Antibody mutations against a Bacteroidales DUF3945 protein

The target is a DUF3945 domain-containing protein from Bacteroidales bacterium Barb7, or possibly one domain of it.

Target sequence: MDEKLKDQDVLLVKEKGDDKLKVVAGIEKDGNLKTVEAKSENASQFLKIDRNGNALENFMSNFMRQAKDPTHLQLFKIPYGKFEKMVEGLQELLARPNVPENKEMLAKYEVKPEVPTQKQSTHAIDESRIDWK

Starting antibody Fv, numbered sequentially along each chain: VH: QVQLLESGGGLVQPGGSLRLSCAASGFTVSDYRMSWVRQAPGKGLEWVSGIAPVFGVIYYADSVKGRFTISRDNSKNTLYLQMNSLRAEDTAVYYCARKRSLDYKDFALAYWGQGTLVTVSS VL: QSVLTQPPSASGTPGQRVTISCSGSSSNIGSGYVSWYQQLPGTAPKLLIYKNNERPSGVPDRFSGSKSGTSASLAISGLQSEDEADYYCSALDKSTGQLVFGGGTKLTVL

Co-folded model of the target and the binder:
Amino acid sequence: MDEKLKDQDVLLVKEKGDDKLKVVAGIEKDGNLKTVEAKSENASQFLKIDRNGNALENFMSNFMRQAKDPTHLQLFKIPYGKFEKMVEGLQELLARPNVPENKEMLAKYEVKPEVPTQKQSTHAIDESRIDWK
Amino acid sequence: QVQLLESGGGLVQPGGSLRLSCAASGFTVSDYRMSWVRQAPGKGLEWVSGIAPVFGVIYYADSVKGRFTISRDNSKNTLYLQMNSLRAEDTAVYYCARKRSLDYKDFALAYWGQGTLVTVSS
Amino acid sequence: QSVLTQPPSASGTPGQRVTISCSGSSSNIGSGYVSWYQQLPGTAPKLLIYKNNERPSGVPDRFSGSKSGTSASLAISGLQSEDEADYYCSALDKSTGQLVFGGGTKLTVL
Repeated sequence: MDEKLKDQDVLLVKEKGDDKLKVVAGIEKDGNLKTVEAKSENASQFLKIDRNGNALENFMSNFMRQAKDPTHLQLFKIPYGKFEKMVEGLQELLARPNVPENKEMLAKYEVKPEVPTQKQSTHAIDESRIDWK
Repeated sequence: QVQLLESGGGLVQPGGSLRLSCAASGFTVSDYRMSWVRQAPGKGLEWVSGIAPVFGVIYYADSVKGRFTISRDNSKNTLYLQMNSLRAEDTAVYYCARKRSLDYKDFALAYWGQGTLVTVSS
Repeated sequence: QSVLTQPPSASGTPGQRVTISCSGSSSNIGSGYVSWYQQLPGTAPKLLIYKNNERPSGVPDRFSGSKSGTSASLAISGLQSEDEADYYCSALDKSTGQLVFGGGTKLTVL
């Protein structure tokens, strides 16, 4: 059992060609991501995702409906409780993608806009409530 | 006290493989950046590979990339170096070393093992 | 081929001051901290200087380090016979993420 049921994740984003990770705060009315600097003083603005709920799936579905060109973005999900250390570590991973072990570690945190696969879906229909774990 | 103890060295033919171990005590191996540094007979120090704390971001020198694999086993508090496709120029004493501190800008290696000799010869 | 350049040898007489140079680039010495190691014959290296000019506990204050631009220097004052050893500089290279060493300097005490 997850002893930290209140533990939350945050989403990080960078544009391709941009070296800096920022924290997702939401979606602007024009469909662009609202972002803030990855600093503890901005923590009240972070979009916080309950690890045990549907918030990630709901956010991604909403974002993908509105996004004009989501393929220019890279998104990552990290624990909120360690966000500063995780941002630093994730930037270190991004700088070293050519080592196979680092690529594998990076993949654990990357959130890709998914075309539905046979075993995963967003909250589209009742069958999406099947526990895929 | 911090201690590092290398083992696994020996004589091997070119193209062969060896796995080096570095048993750590006095600290948790996943908490600090760990490095392998080698020294060929009569030559200087050459950094070989490193693994960062926590995430375990891995680095290799160009001379070993694709042939050597660094790893750690946190349950045994041990660092490993798997060496494949060994060449004569890999002959060296291999040291395990730990970074001095958690300061991310400070890459000084404060703790060293005694080294283990790898000889690659036909 | 070491990334950092050191003279292959240096010498001095007891009581003198000796300096050992270390030359690098903007991607290594120019962008971060330099460390120095002493290696006595048949032993593992020992950290001598970290953060350009700091000494670990147990290192005498006659050892000092400095850095200017893309170069660094280790100074040993009051030279003693036990200082006869190999000395290496080291820095992180920001462009590769690799730790790099100088080629080493053999110090002889005459």

All structures and binding effects described here are predictions, and none has been measured.

The first trial makes two mutations in CDR-H2 of VH, F to Y at position 55 and Y to E at position 59. The starting antibody, which serves as the template, has no reliable pose on the target, so neither original residue has known partners. Predicted affinity is lower for the pair, and the variant is not reliably placed either. One mutation adds a hydroxyl to a hydrophobic ring and the other trades a ring for a negative charge. Their effects cannot be separated, and both are dropped.

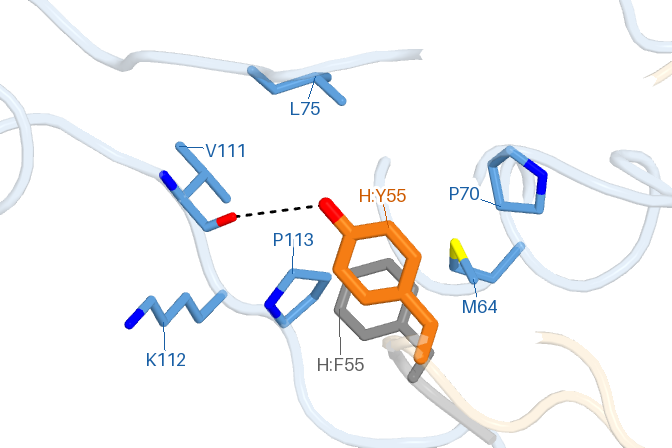
VH F to Y at position 55 near target M64, P70, L75, V111, K112 and P113, with the old binder laid onto the new pose and the old side chain in gray, the new in orange and the target in blue. Here and below, any dashes link polar atoms that lie close in one sampled model; some don't hold up in repeat predictions, and the text doesn't count them.

The next trial changes V to M at position 57 of VH, in the same loop, where the contacts of the valine are also unknown. The mutation lowers predicted affinity. The pose stays uncertain, so any explanation is tentative, but methionine is long and flexible and may fit less well than the compact, branched valine.

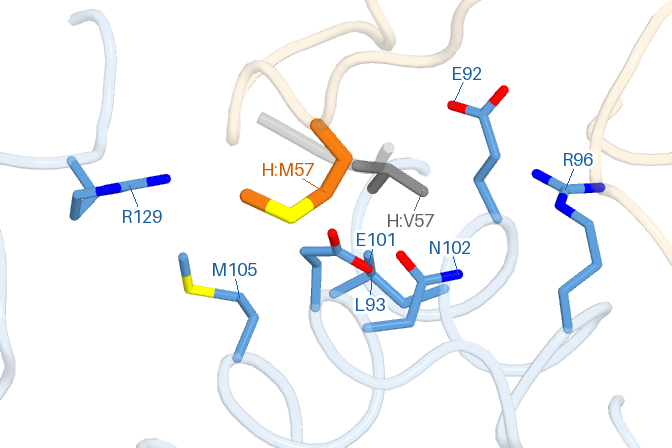
VH V to M at position 57, with target E92, L93, R96, E101, N102, M105 and R129.

Another trial at that unplaced valine makes the mutation V to K at position 57 of VH. Again predicted affinity is lower, and no dependable pose emerges. Lysine is charged and methionine is neutral, so charge cannot account for both results. Their shared length and lack of branching are a more plausible cause, and the template keeps valine.

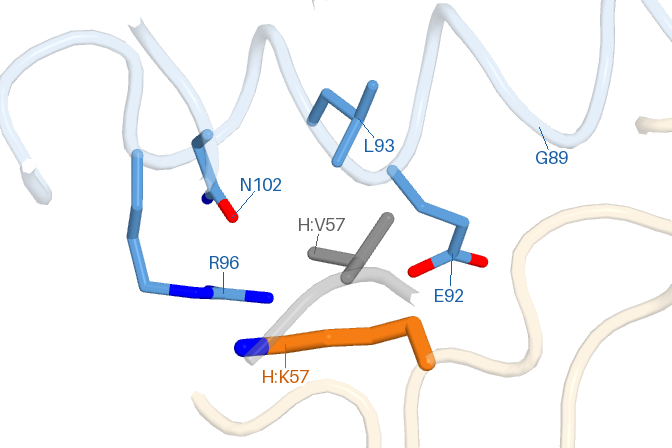
VH V to K at position 57, with target G89, E92, L93, R96 and N102.

In CDR-H3, a trial changes F to Y at position 107 of VH, another residue with no assignable contacts. Predicted affinity is essentially unchanged. The added hydroxyl does not settle the pose and seems to matter little by itself, so the template stays as it is.

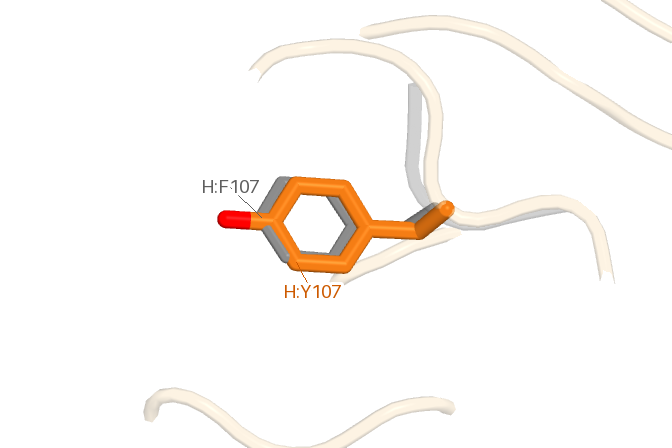
VH F to Y at position 107, with no target residue near enough to be drawn.

Back in CDR-H2, the mutation is Y to P at position 59 of VH, where the partners of the tyrosine remain undefined. The result is a lower predicted affinity, with the pose still in doubt. Proline removes the aromatic ring, the hydroxyl and the backbone NH, and it restricts the chain. Any of these could be responsible, and the tyrosine is retained.

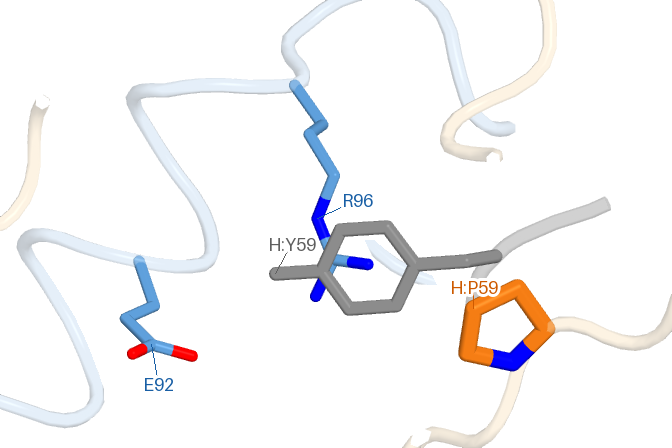
VH Y to P at position 59, with target E92 and R96.

The following trial changes G to I at position 97 of VL, in CDR-L3. What the glycine touches cannot be read from this template. Predicted affinity comes out lower, and the variant has no trustworthy placement. Glycine permits backbone angles that are difficult for other residues, especially one branched as close to the backbone as isoleucine, so the loop may be strained.

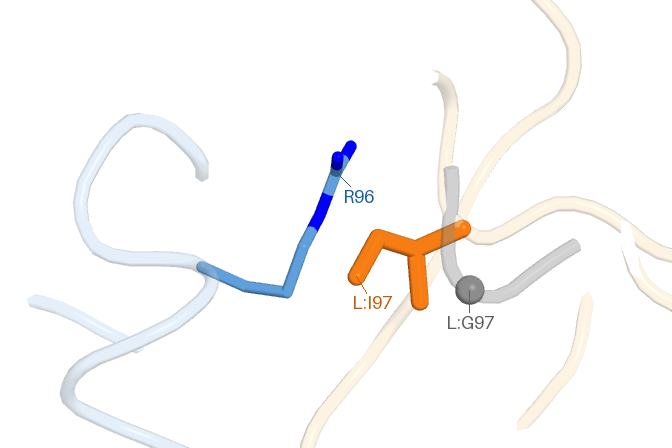
VL G to I at position 97, with target R96.

The same glycine, still without known contacts, is the subject of G to L at position 97 of VL. This variant also has lower predicted affinity and an unresolved pose. Moving the branch farther from the backbone does not rescue the substitution, which suggests that the trouble is bulk or the loss of glycine itself. Neither hydrophobic replacement is carried forward.

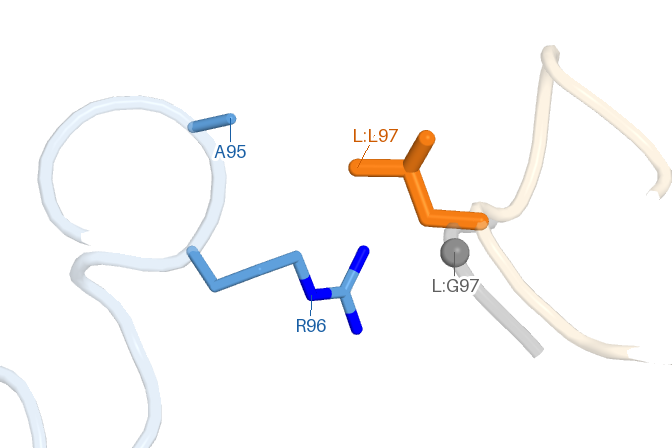
VL G to L at position 97, with target A95 and R96.

One trial combines F to Y at position 107 of VH with L to R at position 92 of VL, in CDR-L3. Neither old residue has an established partner. Together the mutations give higher predicted affinity, and the variant becomes the template. The model now places the antibody on a largely helical patch of the target. VH Y107 makes no consistent contact there, while VL R92 lies near target R96, a pairing of positive charges that would ordinarily repel. These contacts do not explain the gain. Since the tyrosine alone changed little, the arginine or the combination is the likely source, perhaps through an effect on loop shape, but the arginine has not been tried alone.

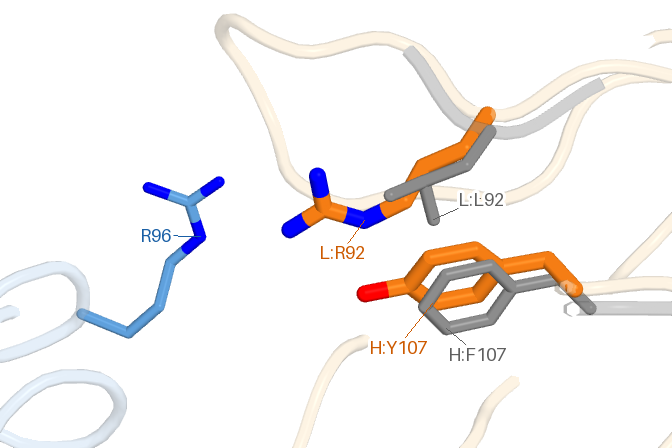
VL L to R at position 92 and VH F to Y at position 107, with target R96.

The next mutation is F to V at position 55 of VH. In the template, the phenylalanine rests against target M86, G89, L90, L93 and Y109, a mostly hydrophobic helical surface. Predicted affinity is higher with valine, which is carried forward. It keeps M86, G89 and L93, gives up L90 and Y109, and reaches target M105. Elsewhere, the framework residue VH Y60 comes to lie against target E101. A glycine in a helix leaves a shallow hollow, and a small hydrophobic side chain over G89 may let the surrounding antibody surface settle more favorably than a large ring does.

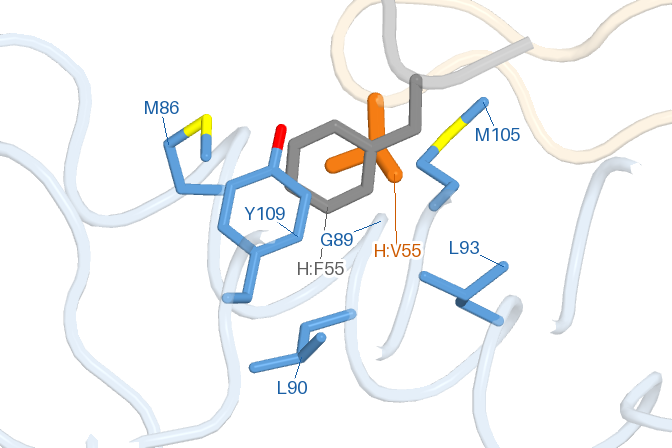
VH F to V at position 55, with target M86, G89, L90, L93, M105 and Y109.

A further trial pairs V to S at position 54 with Y to K at position 59, both in VH. The valine leans on target K85, and the tyrosine hydrogen-bonds to target E92 while lying against both E92 and R96. Predicted affinity is far lower, and the model no longer finds a reliable pose. Serine offers little nonpolar surface to the hydrocarbon stem of K85. Lysine could in principle pair with E92, but it lacks the flat ring and would bring a positive charge toward R96. Either mutation may be at fault, although every variant lacking VH Y59 has lower predicted affinity. Both are discarded.

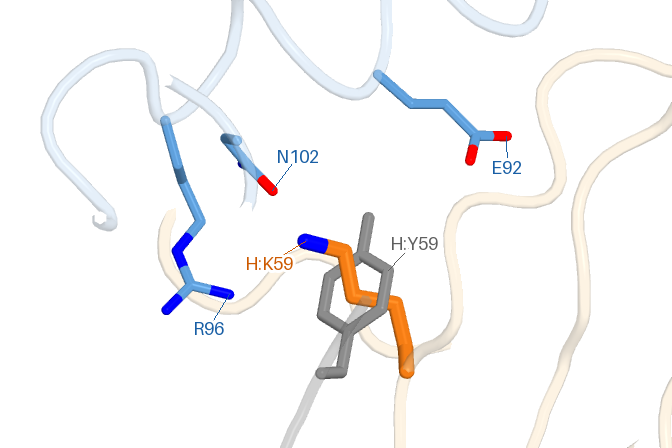
VH Y to K at position 59, with target E92, R96 and N102.

In CDR-L3, the trial is G to R at position 97 of VL, where the glycine only grazes target R96. The mutation leaves predicted affinity much lower and the pose undefined. Repulsion from R96 may contribute, but uncharged isoleucine and leucine were also unfavorable here on the starting template. The simplest inference covering all three is that this position needs the small size or backbone freedom of glycine, which stays.

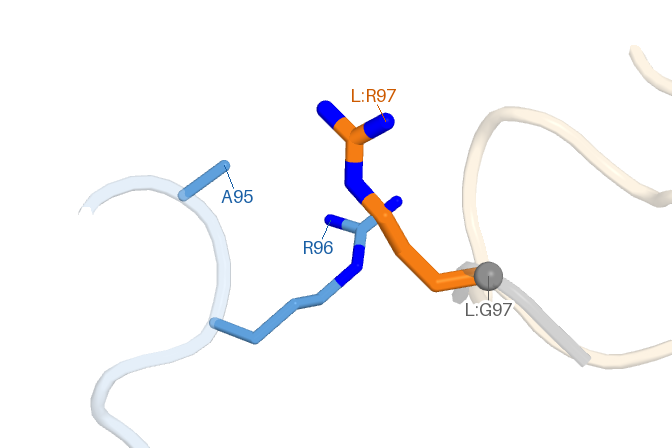
VL G to R at position 97, laid onto the template's pose, with target A95 and R96.

The trial of L to F at position 102 of VH concerns a CDR-H3 residue in marginal contact with target K85. A much lower predicted affinity follows, and the antibody can no longer be placed with confidence. So light a contact does not explain so large a loss. The rigid ring may crowd the edge of the interface or rearrange the loop, and leucine remains in the template.

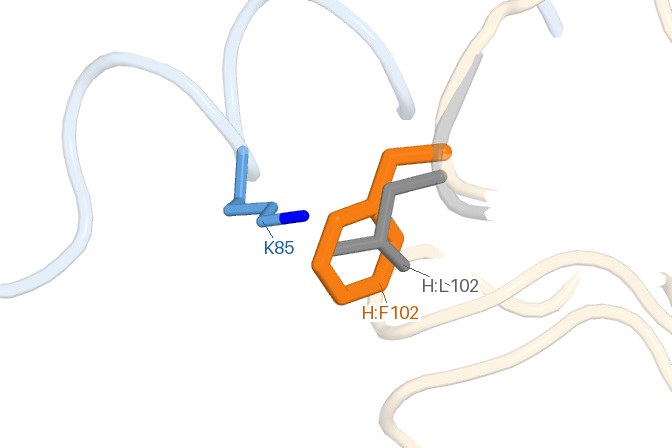
VH L to F at position 102, laid onto the template's pose, with target K85.

Farther along CDR-H3 comes Y to P at position 104 of VH. The tyrosine just brushes target E88. With proline, predicted affinity is higher, and the template takes up the mutation. The proline has no persistent contact with the target, but a backbone hydrogen bond appears between VL S95 and target R96. The benefit is therefore probably indirect, with a stiffer CDR-H3, or one relieved of a bulky ring, allowing the neighboring loops to sit better.

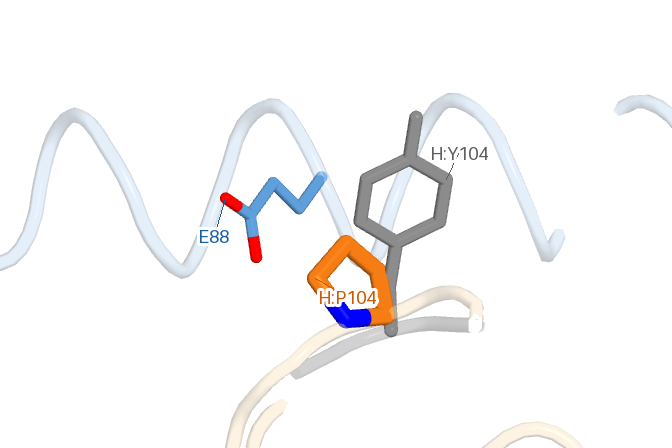
VH Y to P at position 104, with target E88.

The next trial restores an original residue, with V to F at position 55 of VH. The valine touches target M86, G89, L93 and M105. On this template, predicted affinity is lower with phenylalanine. The ring regains target L90 and Y109 and loses M105. Meanwhile VH V54 parts from target K85, and VH Y59 no longer packs against target E92. The ring seems to extend its own reach at the expense of its neighbors. The exchange has now been made in both directions, each time favoring valine, which is kept.

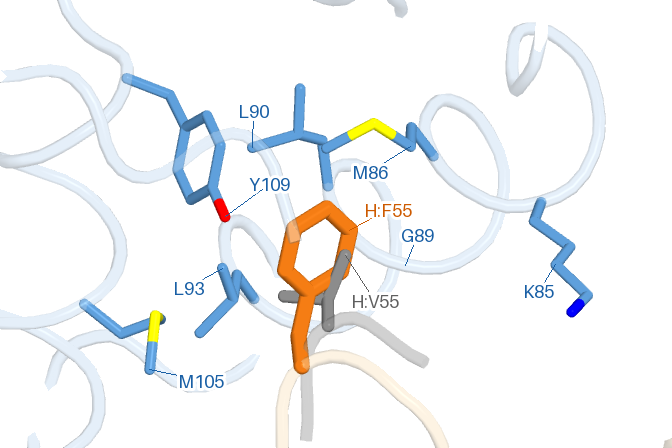
VH V to F at position 55, with target K85, M86, G89, L90, L93, M105 and Y109.

In CDR-H3, a trial changes K to P at position 105 of VH, directly after VH P104. The lysine has no lasting contact with the target. This mutation yields a higher predicted affinity and joins the template. The new proline also lacks a regular partner, so direct contacts offer no explanation. Consecutive prolines strongly limit backbone motion and may hold the loop in a shape suited to the complex, although removal of the positive charge could also matter.

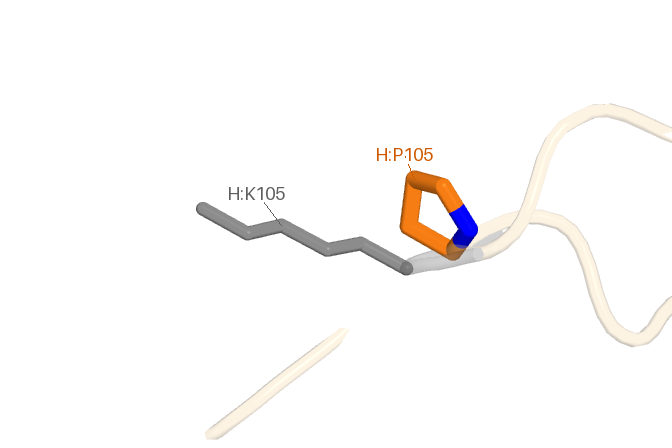
VH K to P at position 105, with no target residue near enough to be drawn.

The trial of S to E at position 95 of VL involves a CDR-L3 serine that, in this template, is only lightly in touch with target R96. Predicted affinity stays about the same. The glutamate likewise only skims R96 and forms no salt bridge, while VH V55 picks up a contact with target M105 that had lapsed in the template. An opposite charge at the margin of the interface may remain mostly surrounded by water and so contribute little. Serine is retained.

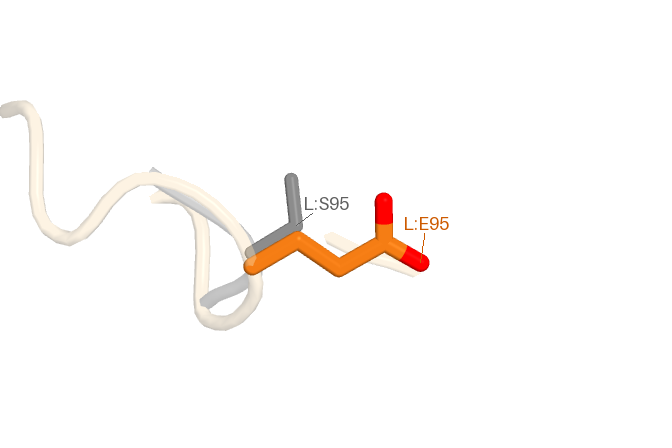
VL S to E at position 95, with no target residue near enough to be drawn.

The best design overall is the template carrying F to V at position 55, Y to P at position 104, K to P at position 105 and F to Y at position 107 in VH, together with L to R at position 92 in VL. Its predicted affinity is far higher than that of the starting antibody, and its interface is modelled with confidence.

Final sequence: VH: QVQLLESGGGLVQPGGSLRLSCAASGFTVSDYRMSWVRQAPGKGLEWVSGIAPVVGVIYYADSVKGRFTISRDNSKNTLYLQMNSLRAEDTAVYYCARKRSLDPPDYALAYWGQGTLVTVSS VL: QSVLTQPPSASGTPGQRVTISCSGSSSNIGSGYVSWYQQLPGTAPKLLIYKNNERPSGVPDRFSGSKSGTSASLAISGLQSEDEADYYCSARDKSTGQLVFGGGTKLTVL

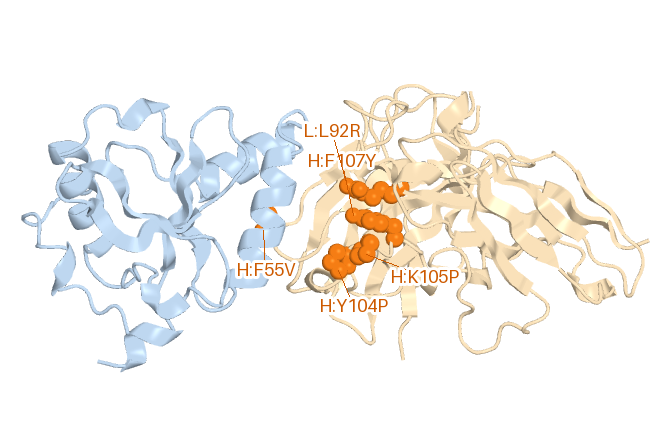
The whole final complex, with the target in pale blue, the antibody in pale orange and the side chains that differ from the start as orange spheres.

Against this target, the predictions favor an interface carried mainly by CDR-H2, with compact hydrophobic side chains on the helical surface. VH V54 lies on target K85, VH V55 on M86, G89 and L93, and VH V57 on E92, L93 and R96. Valine is preferred to phenylalanine at position 55 and to methionine or lysine at position 57. Tyrosine suits VH position 59, where it both hydrogen-bonds to target E92 and packs against E92 and R96.

Several supporting contacts come from residues that were never varied. VH R33 in CDR-H1 forms a salt bridge with target E92. VH I58 rests on target E101 and makes a backbone hydrogen bond to N102, while VH Y60 lies against target V99 and E101 and hydrogen-bonds to the latter. VL K94 has a backbone hydrogen bond with target R96.

Around this core, the predictions favor prolines at VH positions 104 and 105, probably for loop shape, and glycine at VL position 97. They also favor arginine at VL position 92 in the company of VH Y107, despite the like charge of target R96 nearby. The changes they advise against are enlarging VH positions 55 and 57, replacing VH Y59, putting phenylalanine at VH position 102, and placing a bulky side chain at VL position 97.